Antibody side chains at a charged site on a BrnT family toxin

This site on the BrnT family toxin from Acidithiobacillus posed a problem of mixed chemistry. A helical stretch rich in glutamate lay beside strands bearing arginines and hydrophobic side chains. An antibody covering both had to replace the water around these charged groups with suitable partners while still fitting closely.

Target sequence: MIIRRIRWDEQKHQSSLEKHGLDFRDADWVLESHYRLDVPVVRNDEMRLQSFAYVFEVLAVLSLAHAERGEESCIISFRKASAEEREMYHEWLENDFTD

Starting antibody Fv: VH: QVQLQESGPGLVKPSETLSLTCTVSGFTKKSYGIHWVRQAPGKGLEWLGVIYHDGSTDYNTPFTSRLTISVDTSKNQFSLKLSSVTAADTAVYYCARFRAIGSHHWGQGTLVTVSS VL: EIVLTQSPDFQSVTPKEKVTITCRASQSVDDALHWYQQKPDQSPKLLIKHASILESGIPSRFSGSGSGTDFTLTINSLEAEDAATYYCQQGYDDITTFGQGTKLEIK

The two are predicted to dock like this:
């Protein structure tokens, strides 16, 4: 089993934790989910992934922004999904997910 | 390509029920939301509610007692019923699809006038 | 309910000037804030999604910024065709809301 290295900018981590109450240390809740949806996005000319999964520890769909470089995941934000994002996630589960 | 079109009577009498249909074409997926938004003449946009293909809904609070949104998934048709209308319900009514990824789609709108 | 308050309600503007419209949310909407342009007798047209992402086909003179509660739509070098009413919309909450609108007119 390959262990993913997770890192982040500490200022972003503290800001995100104050805003959303979700610790970047728990990003594996999403990253390791079998029901994870990854959406490629470009923000500020940077390619990143916005990943979504339902997480029992929080009883909510969570949204994780991260950049992937080799075996490292750089966490950019971690929060509950918006209503629009939950709709997209449930649509994907219903129509496109295969077990 | 997704397209939305509103249809229904353009004139409704006070105290009656306004009834509109949104026909959605160009999609094959289920479990996405169709929103209803209205705009009174010269006024801003007012969100009414949303329905998904599974029939679940969320309504804007002022409308919870008068509004019913429903779906016929076999026809990809979404219906809006607003009961006990008054002149304040005169507006252009839109159906819309809001996507977290991709584009938002709006119907062209249909004017409903509430008048004696 | 999340209230979106736009400023100003109305602005008369000279062509080629920079225009700034603000939207303040009553609570955080993260980046789930979208900007629309609406001309008379037309459906709203999406300009900016998720605070800062320019919709395909929209001129690059339009840009958006902000997150959380304070958002800005900027039109850099206004053109006559930009006379319209502009709305912000949040898709964060199950009950979506719109700002009250900002009407731009050309001097």
């Amino acid at each position: 089993m390959i262990i993913r290295r997770i890192r982040w900018d500490e200022q972003k981590h503290q800001s995100s934790l104050e805003k959303h109450g979700l610790d970047f240390r728990d990003a594996d809740w999403v990253l390791e989910s079998h029901y994870r949806l990854d959406v490629p996005v470009v923000r500020n000319d940077e390619m990143r992934l916005q990943s979504f999964a339902y997480v029992f520890e929080v009883l909510a769909v969570l949204s994780l922004a991260h950049a992937e470089r080799g075996e490292e995941s750089c966490i950019i934000s971690f929060r509950k999904a918006s209503a629009e994002e939950r709709e997209m996630y449930h649509e994907w589960l219903e129509n496109d997910f295969t077990d | 390509q997704v397209q939305l079109q509103e249809s229904g009577p353009g004139l409704v009498k006070p105290s009656e029920t306004l009834s509109l249909t949104c026909t959605v074409s160009g999609f094959t997926k289920k479990s996405y939301g169709i929103h209803w938004v209205r705009q009174a003449p010269g006024k801003g946009l007012e969100w009414l509610g949303v329905i998904y293909h599974d029939g679940s809904t969320d309504y804007n609070t002022p409308f919870t007692s008068r509004l019913t949104i429903s779906v016929d998934t076999s026809k990809n048709q979404f219906s809006l019923k607003l009961s006990s209308v008054t002149a304040a319900d005169t507006a252009v009514y839109y159906c819309a699809r809001f996507r977290a990824i991709g584009s938002h789609h709006w119907g062209q709108g249909t004017l409903v006038t509430v008048s004696s | 309910e999340i209230v979106l308050t736009q400023s100003p309600d109305f602005q008369s503007v000279t062509p080629k000037e920079k225009v700034t419209i603000t939207c303040r949310a009553s609570q955080s909407v993260d980046d789930a804030l979208h900007w629309y342009q609406q001309k008379p007798d037309q459906s709203p047209k999406l300009l900016i999604k998720h605070a800062s992402i320019l919709e395909s086909g929209i001129p690059s003179r339009f840009s958006g910024s902000g997150s959380g509660t304070d958002f800005t739509l900027t039109i850099n070098s206004l053109e006559a065709e930009d006379a319209a009413t502009y709305y912000c919309q949040q898709g964060y909450d199950d009950i979506t809301t719109f700002g009250q609108g900002t009407k731009l007119e050309i001097k």

All structures were generated by a model, and the effects on binding were computed from them rather than measured. Numbering is sequential along each chain. Each mutant was built on and compared with the template, meaning the best design up to that point.

1. The first mutant had serine in place of heavy-chain Gly33, a CDR-H1 residue whose backbone hydrogen-bonded to target Glu87. Computed binding went up sharply, and the edit was carried forward. The serine lay against Glu87 and hydrogen-bonded to it, and heavy-chain His35 also gained a bond to that glutamate. Nearby, the heavy-chain Ser31 backbone bonded to target Asn95, and heavy-chain His53 met target His90. A small hydroxyl probably helped satisfy the carboxylate while settling the surrounding loop.

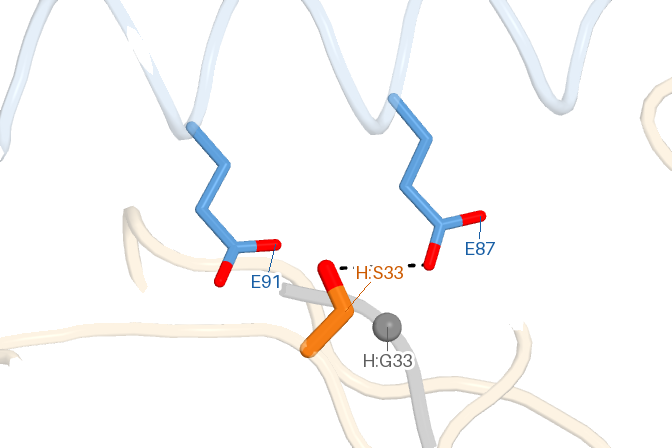
Serine (orange) in place of heavy-chain Gly33 (gray), with target Glu87 and Glu91 in blue. Each close-up shows one of several predicted models, with close polar atoms joined by dashes; some don't hold up in repeat predictions, and the text doesn't count them.

2. Proline went in place of heavy-chain Ser31, whose backbone hydrogen-bonded to target Asn95. This mutant came out far behind in the prediction. Proline made no lasting contact, and although heavy-chain Lys29 and Tyr32 found new ones, the bonds from heavy-chain Lys30 to Asn95 and His35 to target Glu87 disappeared. The ring's restricted backbone probably reshaped the loop.

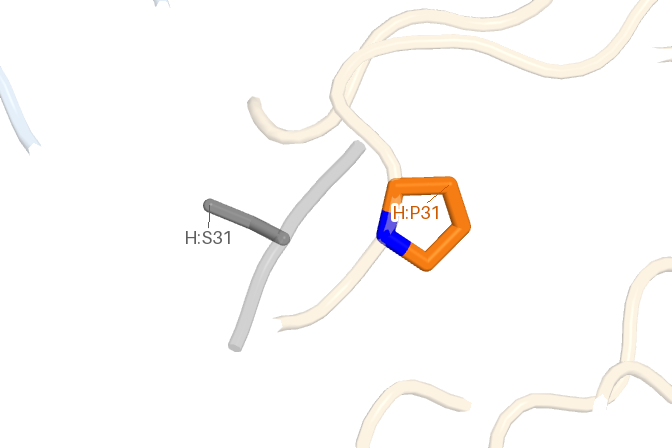
Proline in place of heavy-chain Ser31, with the old binder overlaid on the new pose.

3. Aspartate was put in place of light-chain Ser52, which only grazed target Arg43 from CDR-L2. The predicted effect was positive, and this mutant became the template. Asp52 formed a salt bridge with Arg43, the likely source of the gain. Light-chain Asp31 also ceased to lie near the like charge of target Glu85, while light-chain Asp30 lost its packing against target Arg79.

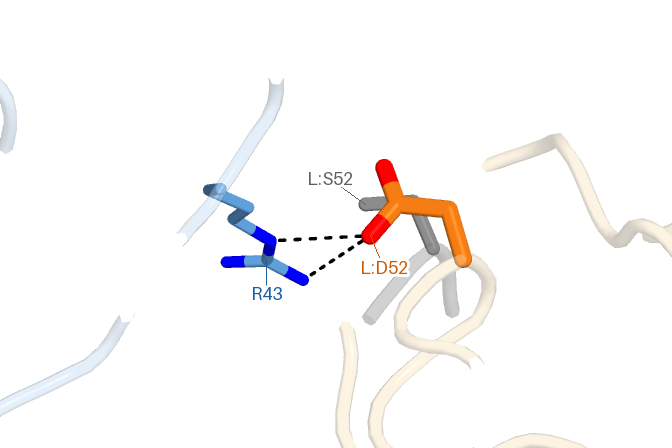
Aspartate in place of light-chain Ser52, with target Arg43.

4. This mutant carried histidine in place of heavy-chain Ala100, a CDR-H3 residue nestled against target Glu84, Glu85 and Met88. Computed binding went down steeply. Histidine hydrogen-bonded to Glu84, but heavy-chain Tyr32, His53 and Ile101 lost contact with target Glu91, Glu94 and Phe52, respectively. The ring was probably too bulky here, costing more in fit than its hydrogen bond returned.

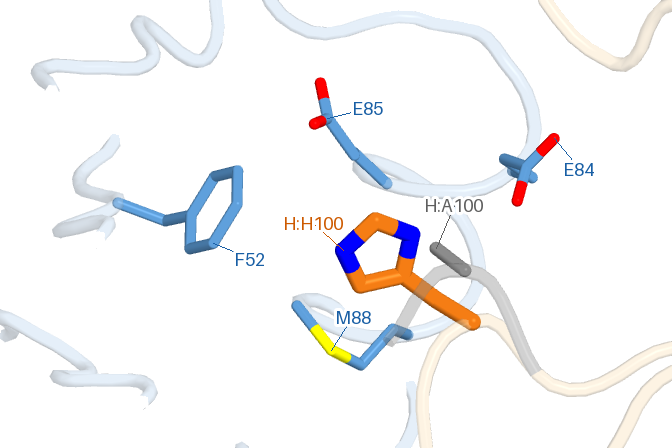
Histidine in place of heavy-chain Ala100, with target Phe52, Glu84, Glu85 and Met88.

5. Serine was tried in place of light-chain Gly91, which linked the CDR-L3 backbone to that of target Glu84 through a hydrogen bond. The predicted effect was strongly negative. The complex could not be modelled reliably, so its contacts offered no explanation. This position may have needed glycine's small size or backbone freedom.

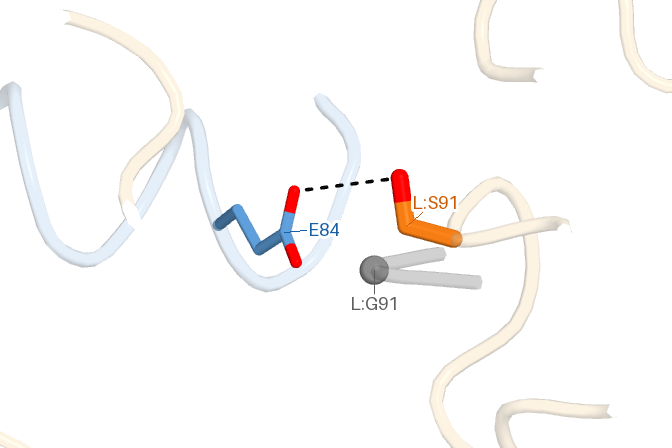
Serine in place of light-chain Gly91, with target Glu84.

6. Asparagine went in place of heavy-chain Ser31, the backbone partner of target Asn95. In the prediction, the mutant came out far behind the template. Asparagine only brushed target Glu91 and Asn95, and the backbone hydrogen bond was gone. That loss was a plausible cause, since a side chain can alter where its own backbone sits.

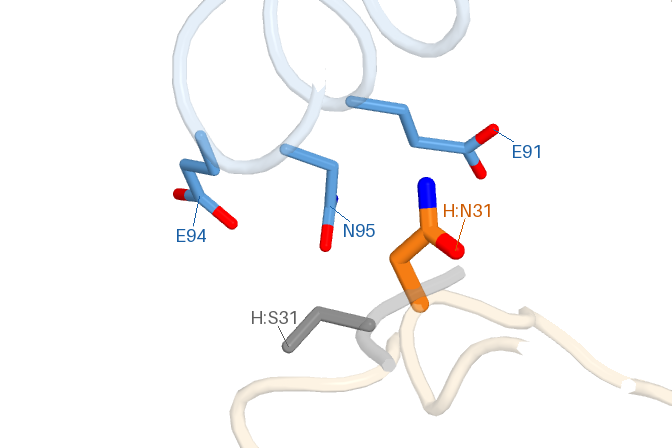
Asparagine in place of heavy-chain Ser31, with target Glu91, Glu94 and Asn95.

7. The next edit put alanine in place of light-chain Ser28, a CDR-L1 residue with no persistent target contact. Computed binding stayed about level, and serine was retained. Alanine likewise did not engage the target, and despite small shifts at light-chain Asp30 and Asp31, the hydroxyl seemed to matter little.

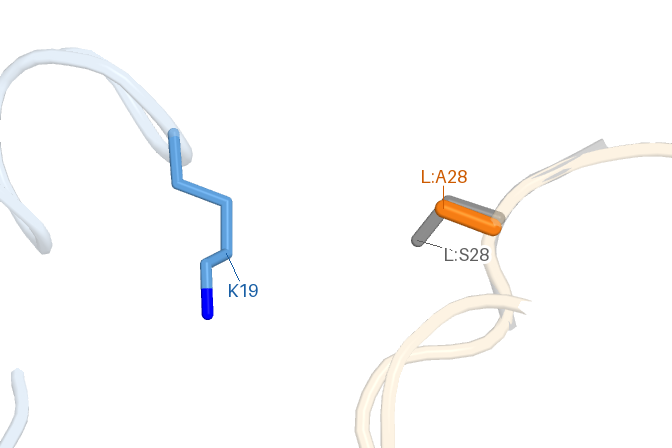
Alanine in place of light-chain Ser28, with target Lys19.

8. Alanine stood in place of light-chain Tyr92, whose backbone hydrogen-bonded to that of target Ala83. Computed binding went down by a wide margin. The backbone bond survived, while at target Glu91, heavy-chain Tyr32 lost its packing and heavy-chain Ser33 gained hydrogen bonds. These changes did not clearly explain the drop. The ring, which had touched target Ser82 in the starting design, may have supported the shape of CDR-L3.

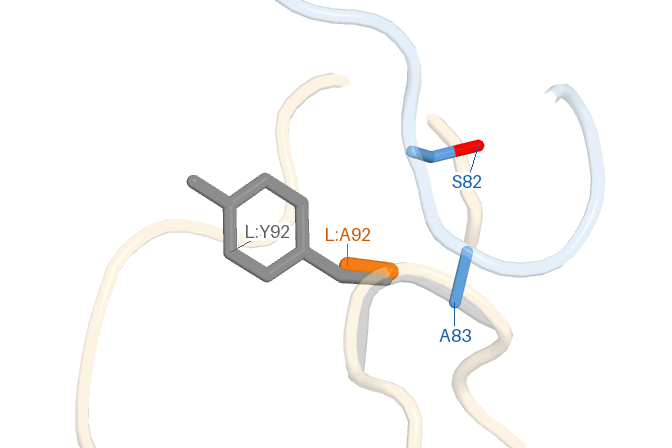
Alanine in place of light-chain Tyr92, with target Ser82 and Ala83.

9. Serine was put in place of heavy-chain Ala100, which rested against target Glu84, Glu85 and Met88. The prediction was roughly a tie, so alanine stayed. Serine touched the same residues, although heavy-chain Ile101 lost contact with Met88. Together with the histidine result, this suggested that size mattered more here than polarity.

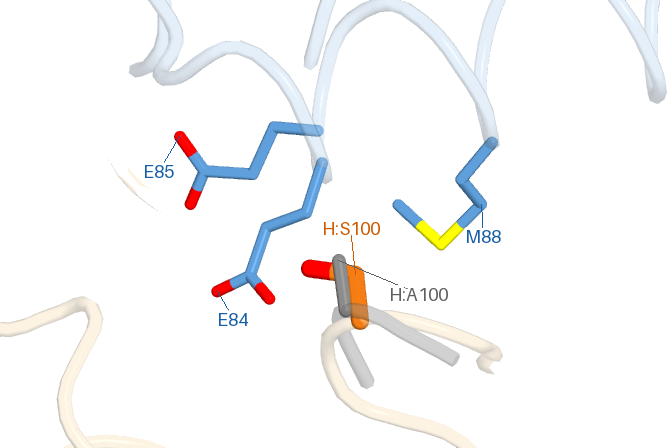
Serine in place of heavy-chain Ala100, with target Glu84, Glu85 and Met88.

10. This mutant had glutamate in place of heavy-chain Ser33, which touched and hydrogen-bonded to target Glu87. The predicted effect was large and negative. The new carboxylate sat close to Glu87, which lost its bonds to this position and to heavy-chain His35. Packing was also lost at target Glu91 and Phe52. Charge repulsion and extra length probably disrupted a spot suited to a small hydrogen-bond donor.

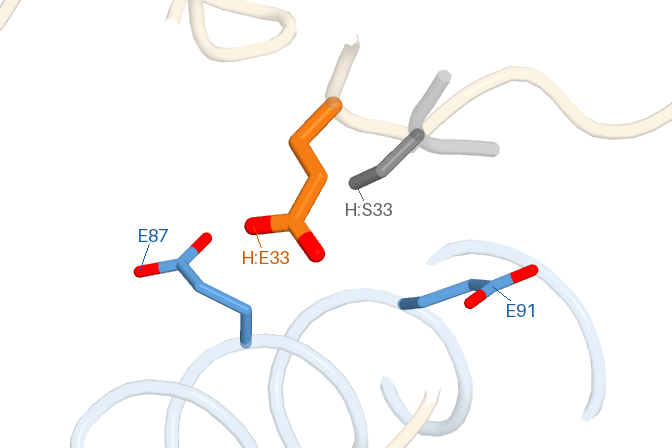
Glutamate in place of heavy-chain Ser33, with target Glu87 and Glu91.

11. Phenylalanine went in place of heavy-chain Ile101, which reached from CDR-H3 to target Val39, Val41, Gln50, Phe52 and Met88. The mutant came out ahead in the prediction and became the template. The ring kept the strand contacts and touched target Glu85 instead of Met88. Heavy-chain Arg99 now met Met88, and light-chain Tyr92 regained target Ser82. A broader aromatic surface probably covered this largely hydrophobic patch better, even though light-chain Asp31 again lay near Glu85.

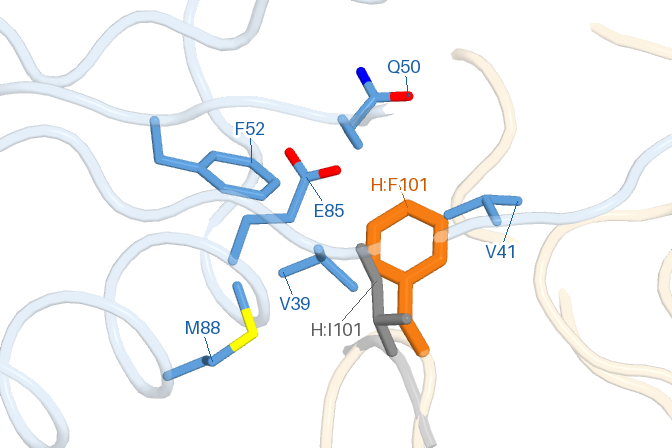
Phenylalanine in place of heavy-chain Ile101, with target Val39, Val41, Gln50, Phe52, Glu85 and Met88.

12. Phenylalanine was tried in place of light-chain Tyr92, which lay against target Ser82 and shared a backbone hydrogen bond with target Ala83. Computed binding hardly moved, and tyrosine was kept. Phenylalanine preserved both interactions. Set beside the alanine mutant, this pointed to the ring as the useful part, with the hydroxyl dispensable.

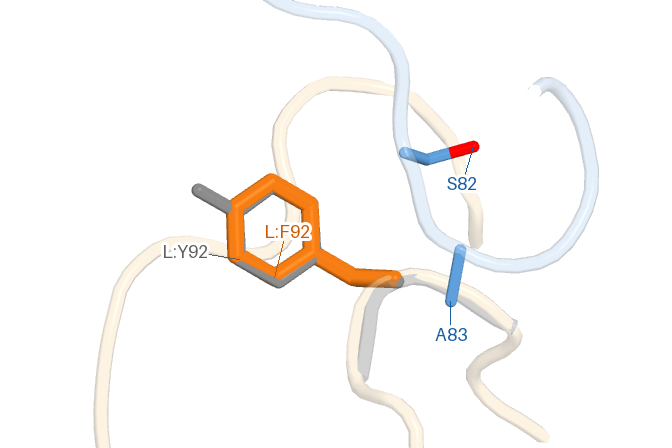
Phenylalanine in place of light-chain Tyr92, with target Ser82 and Ala83.

13. The next mutant carried asparagine in place of light-chain His50, whose backbone hydrogen-bonded to target Arg43. The predicted effect was about neutral, leaving the template unchanged. Asparagine made the same bond, which apparently did not depend on the histidine ring.

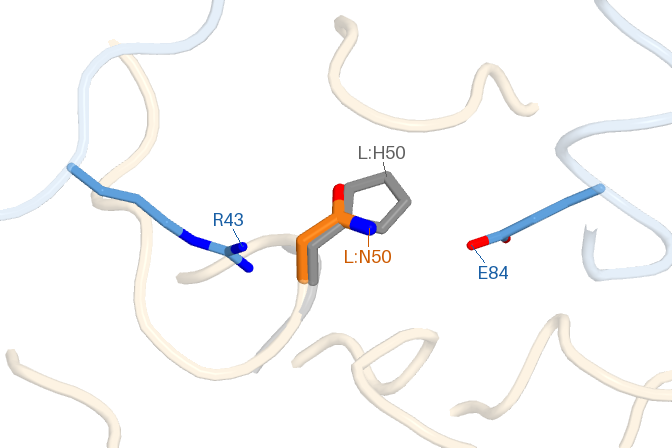
Asparagine in place of light-chain His50, with target Arg43 and Glu84.

14. Glutamate stood in place of light-chain Asp52, a salt-bridge partner of target Arg43. The mutant came out about even in the prediction, and aspartate remained. Glutamate kept the bridge and added packing against the arginine. Negative charge therefore seemed to count for more than reach.

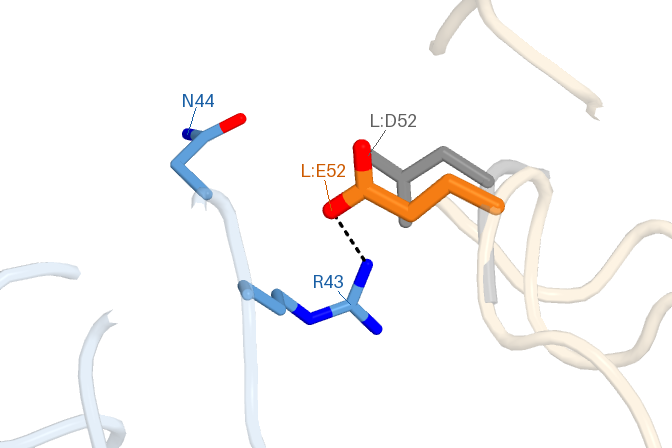
Glutamate in place of light-chain Asp52, with target Arg43 and Asn44.

15. Histidine was put in place of heavy-chain Ser31, which held target Asn95 through a backbone hydrogen bond. Computed binding was essentially unchanged, so serine stayed. Histidine preserved that bond, though the neighbouring one from heavy-chain Lys30 was lost. Because proline and asparagine had both broken the bond at position 31, keeping it appeared more important than side-chain size.

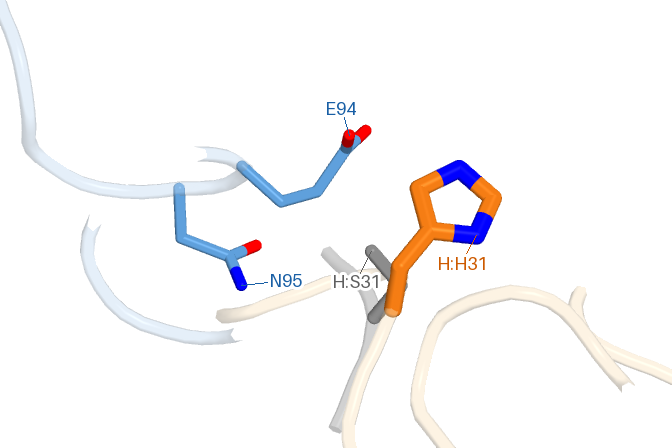
Histidine in place of heavy-chain Ser31, with target Glu94 and Asn95.

16. Histidine went in place of heavy-chain Tyr32, which leaned against target Glu91. The prediction showed little difference, and the edit was not kept. Histidine made the same contact, suggesting that either flat ring could supply it.

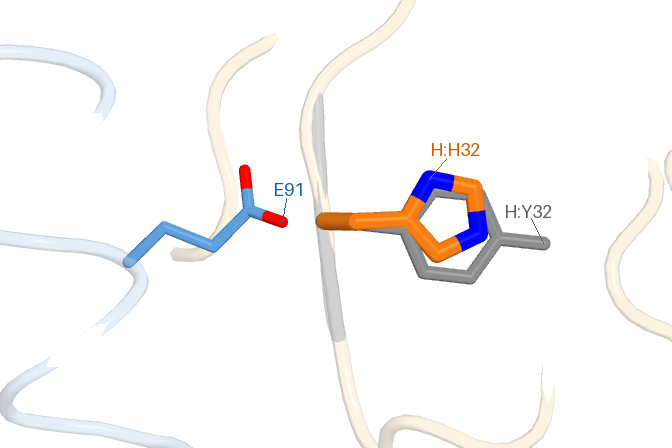
Histidine in place of heavy-chain Tyr32, with target Glu91.

The best design overall was mutant 11, which combined serine in place of heavy-chain Gly33, aspartate in place of light-chain Ser52 and phenylalanine in place of heavy-chain Ile101. It came out far ahead of the starting antibody in the prediction, and its interface was modelled with confidence.

Final antibody Fv: VH: QVQLQESGPGLVKPSETLSLTCTVSGFTKKSYSIHWVRQAPGKGLEWLGVIYHDGSTDYNTPFTSRLTISVDTSKNQFSLKLSSVTAADTAVYYCARFRAFGSHHWGQGTLVTVSS VL: EIVLTQSPDFQSVTPKEKVTITCRASQSVDDALHWYQQKPDQSPKLLIKHADILESGIPSRFSGSGSGTDFTLTINSLEAEDAATYYCQQGYDDITTFGQGTKLEIK

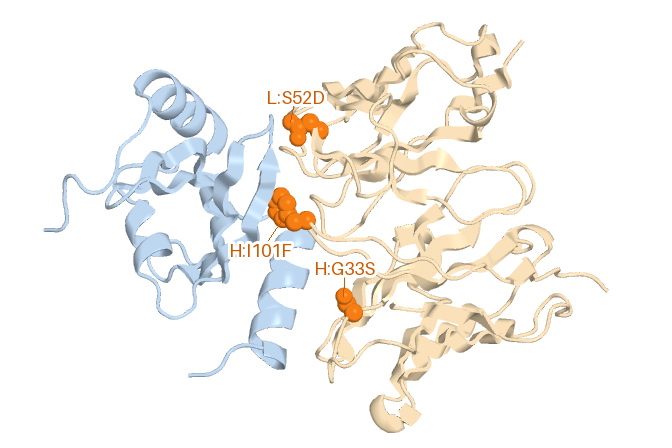
The whole final complex, with the target in pale blue, the antibody in pale orange and the side chains that differ from the start as orange spheres.

Along the target's acidic helix, the predictions favored hydrogen-bond donors and a close fit. Target Glu87 was best served by a small hydroxyl at heavy-chain position 33, supported by heavy-chain His35. Heavy-chain position 31 needed a residue that preserved the backbone bond to target Asn95, as serine and histidine did, and heavy-chain position 100 needed something small. In the light chain, glycine at 91 and an aromatic ring at 92 were preferred. Heavy-chain Arg97 and Arg99 paired with target Glu91, heavy-chain Lys29 with target Asp96, and light-chain Asp94 with target Arg86, though none of these antibody residues was edited.

On the strands, the predictions favored an aromatic side chain at heavy-chain position 101 over the hydrophobic patch, and either acidic residue at light-chain position 52 opposite target Arg43. They argued against glutamate at heavy-chain 33, bulk at heavy-chain 100, proline or asparagine at heavy-chain 31, even a side chain as small as serine at light-chain 91, and removal of the ring at light-chain 92.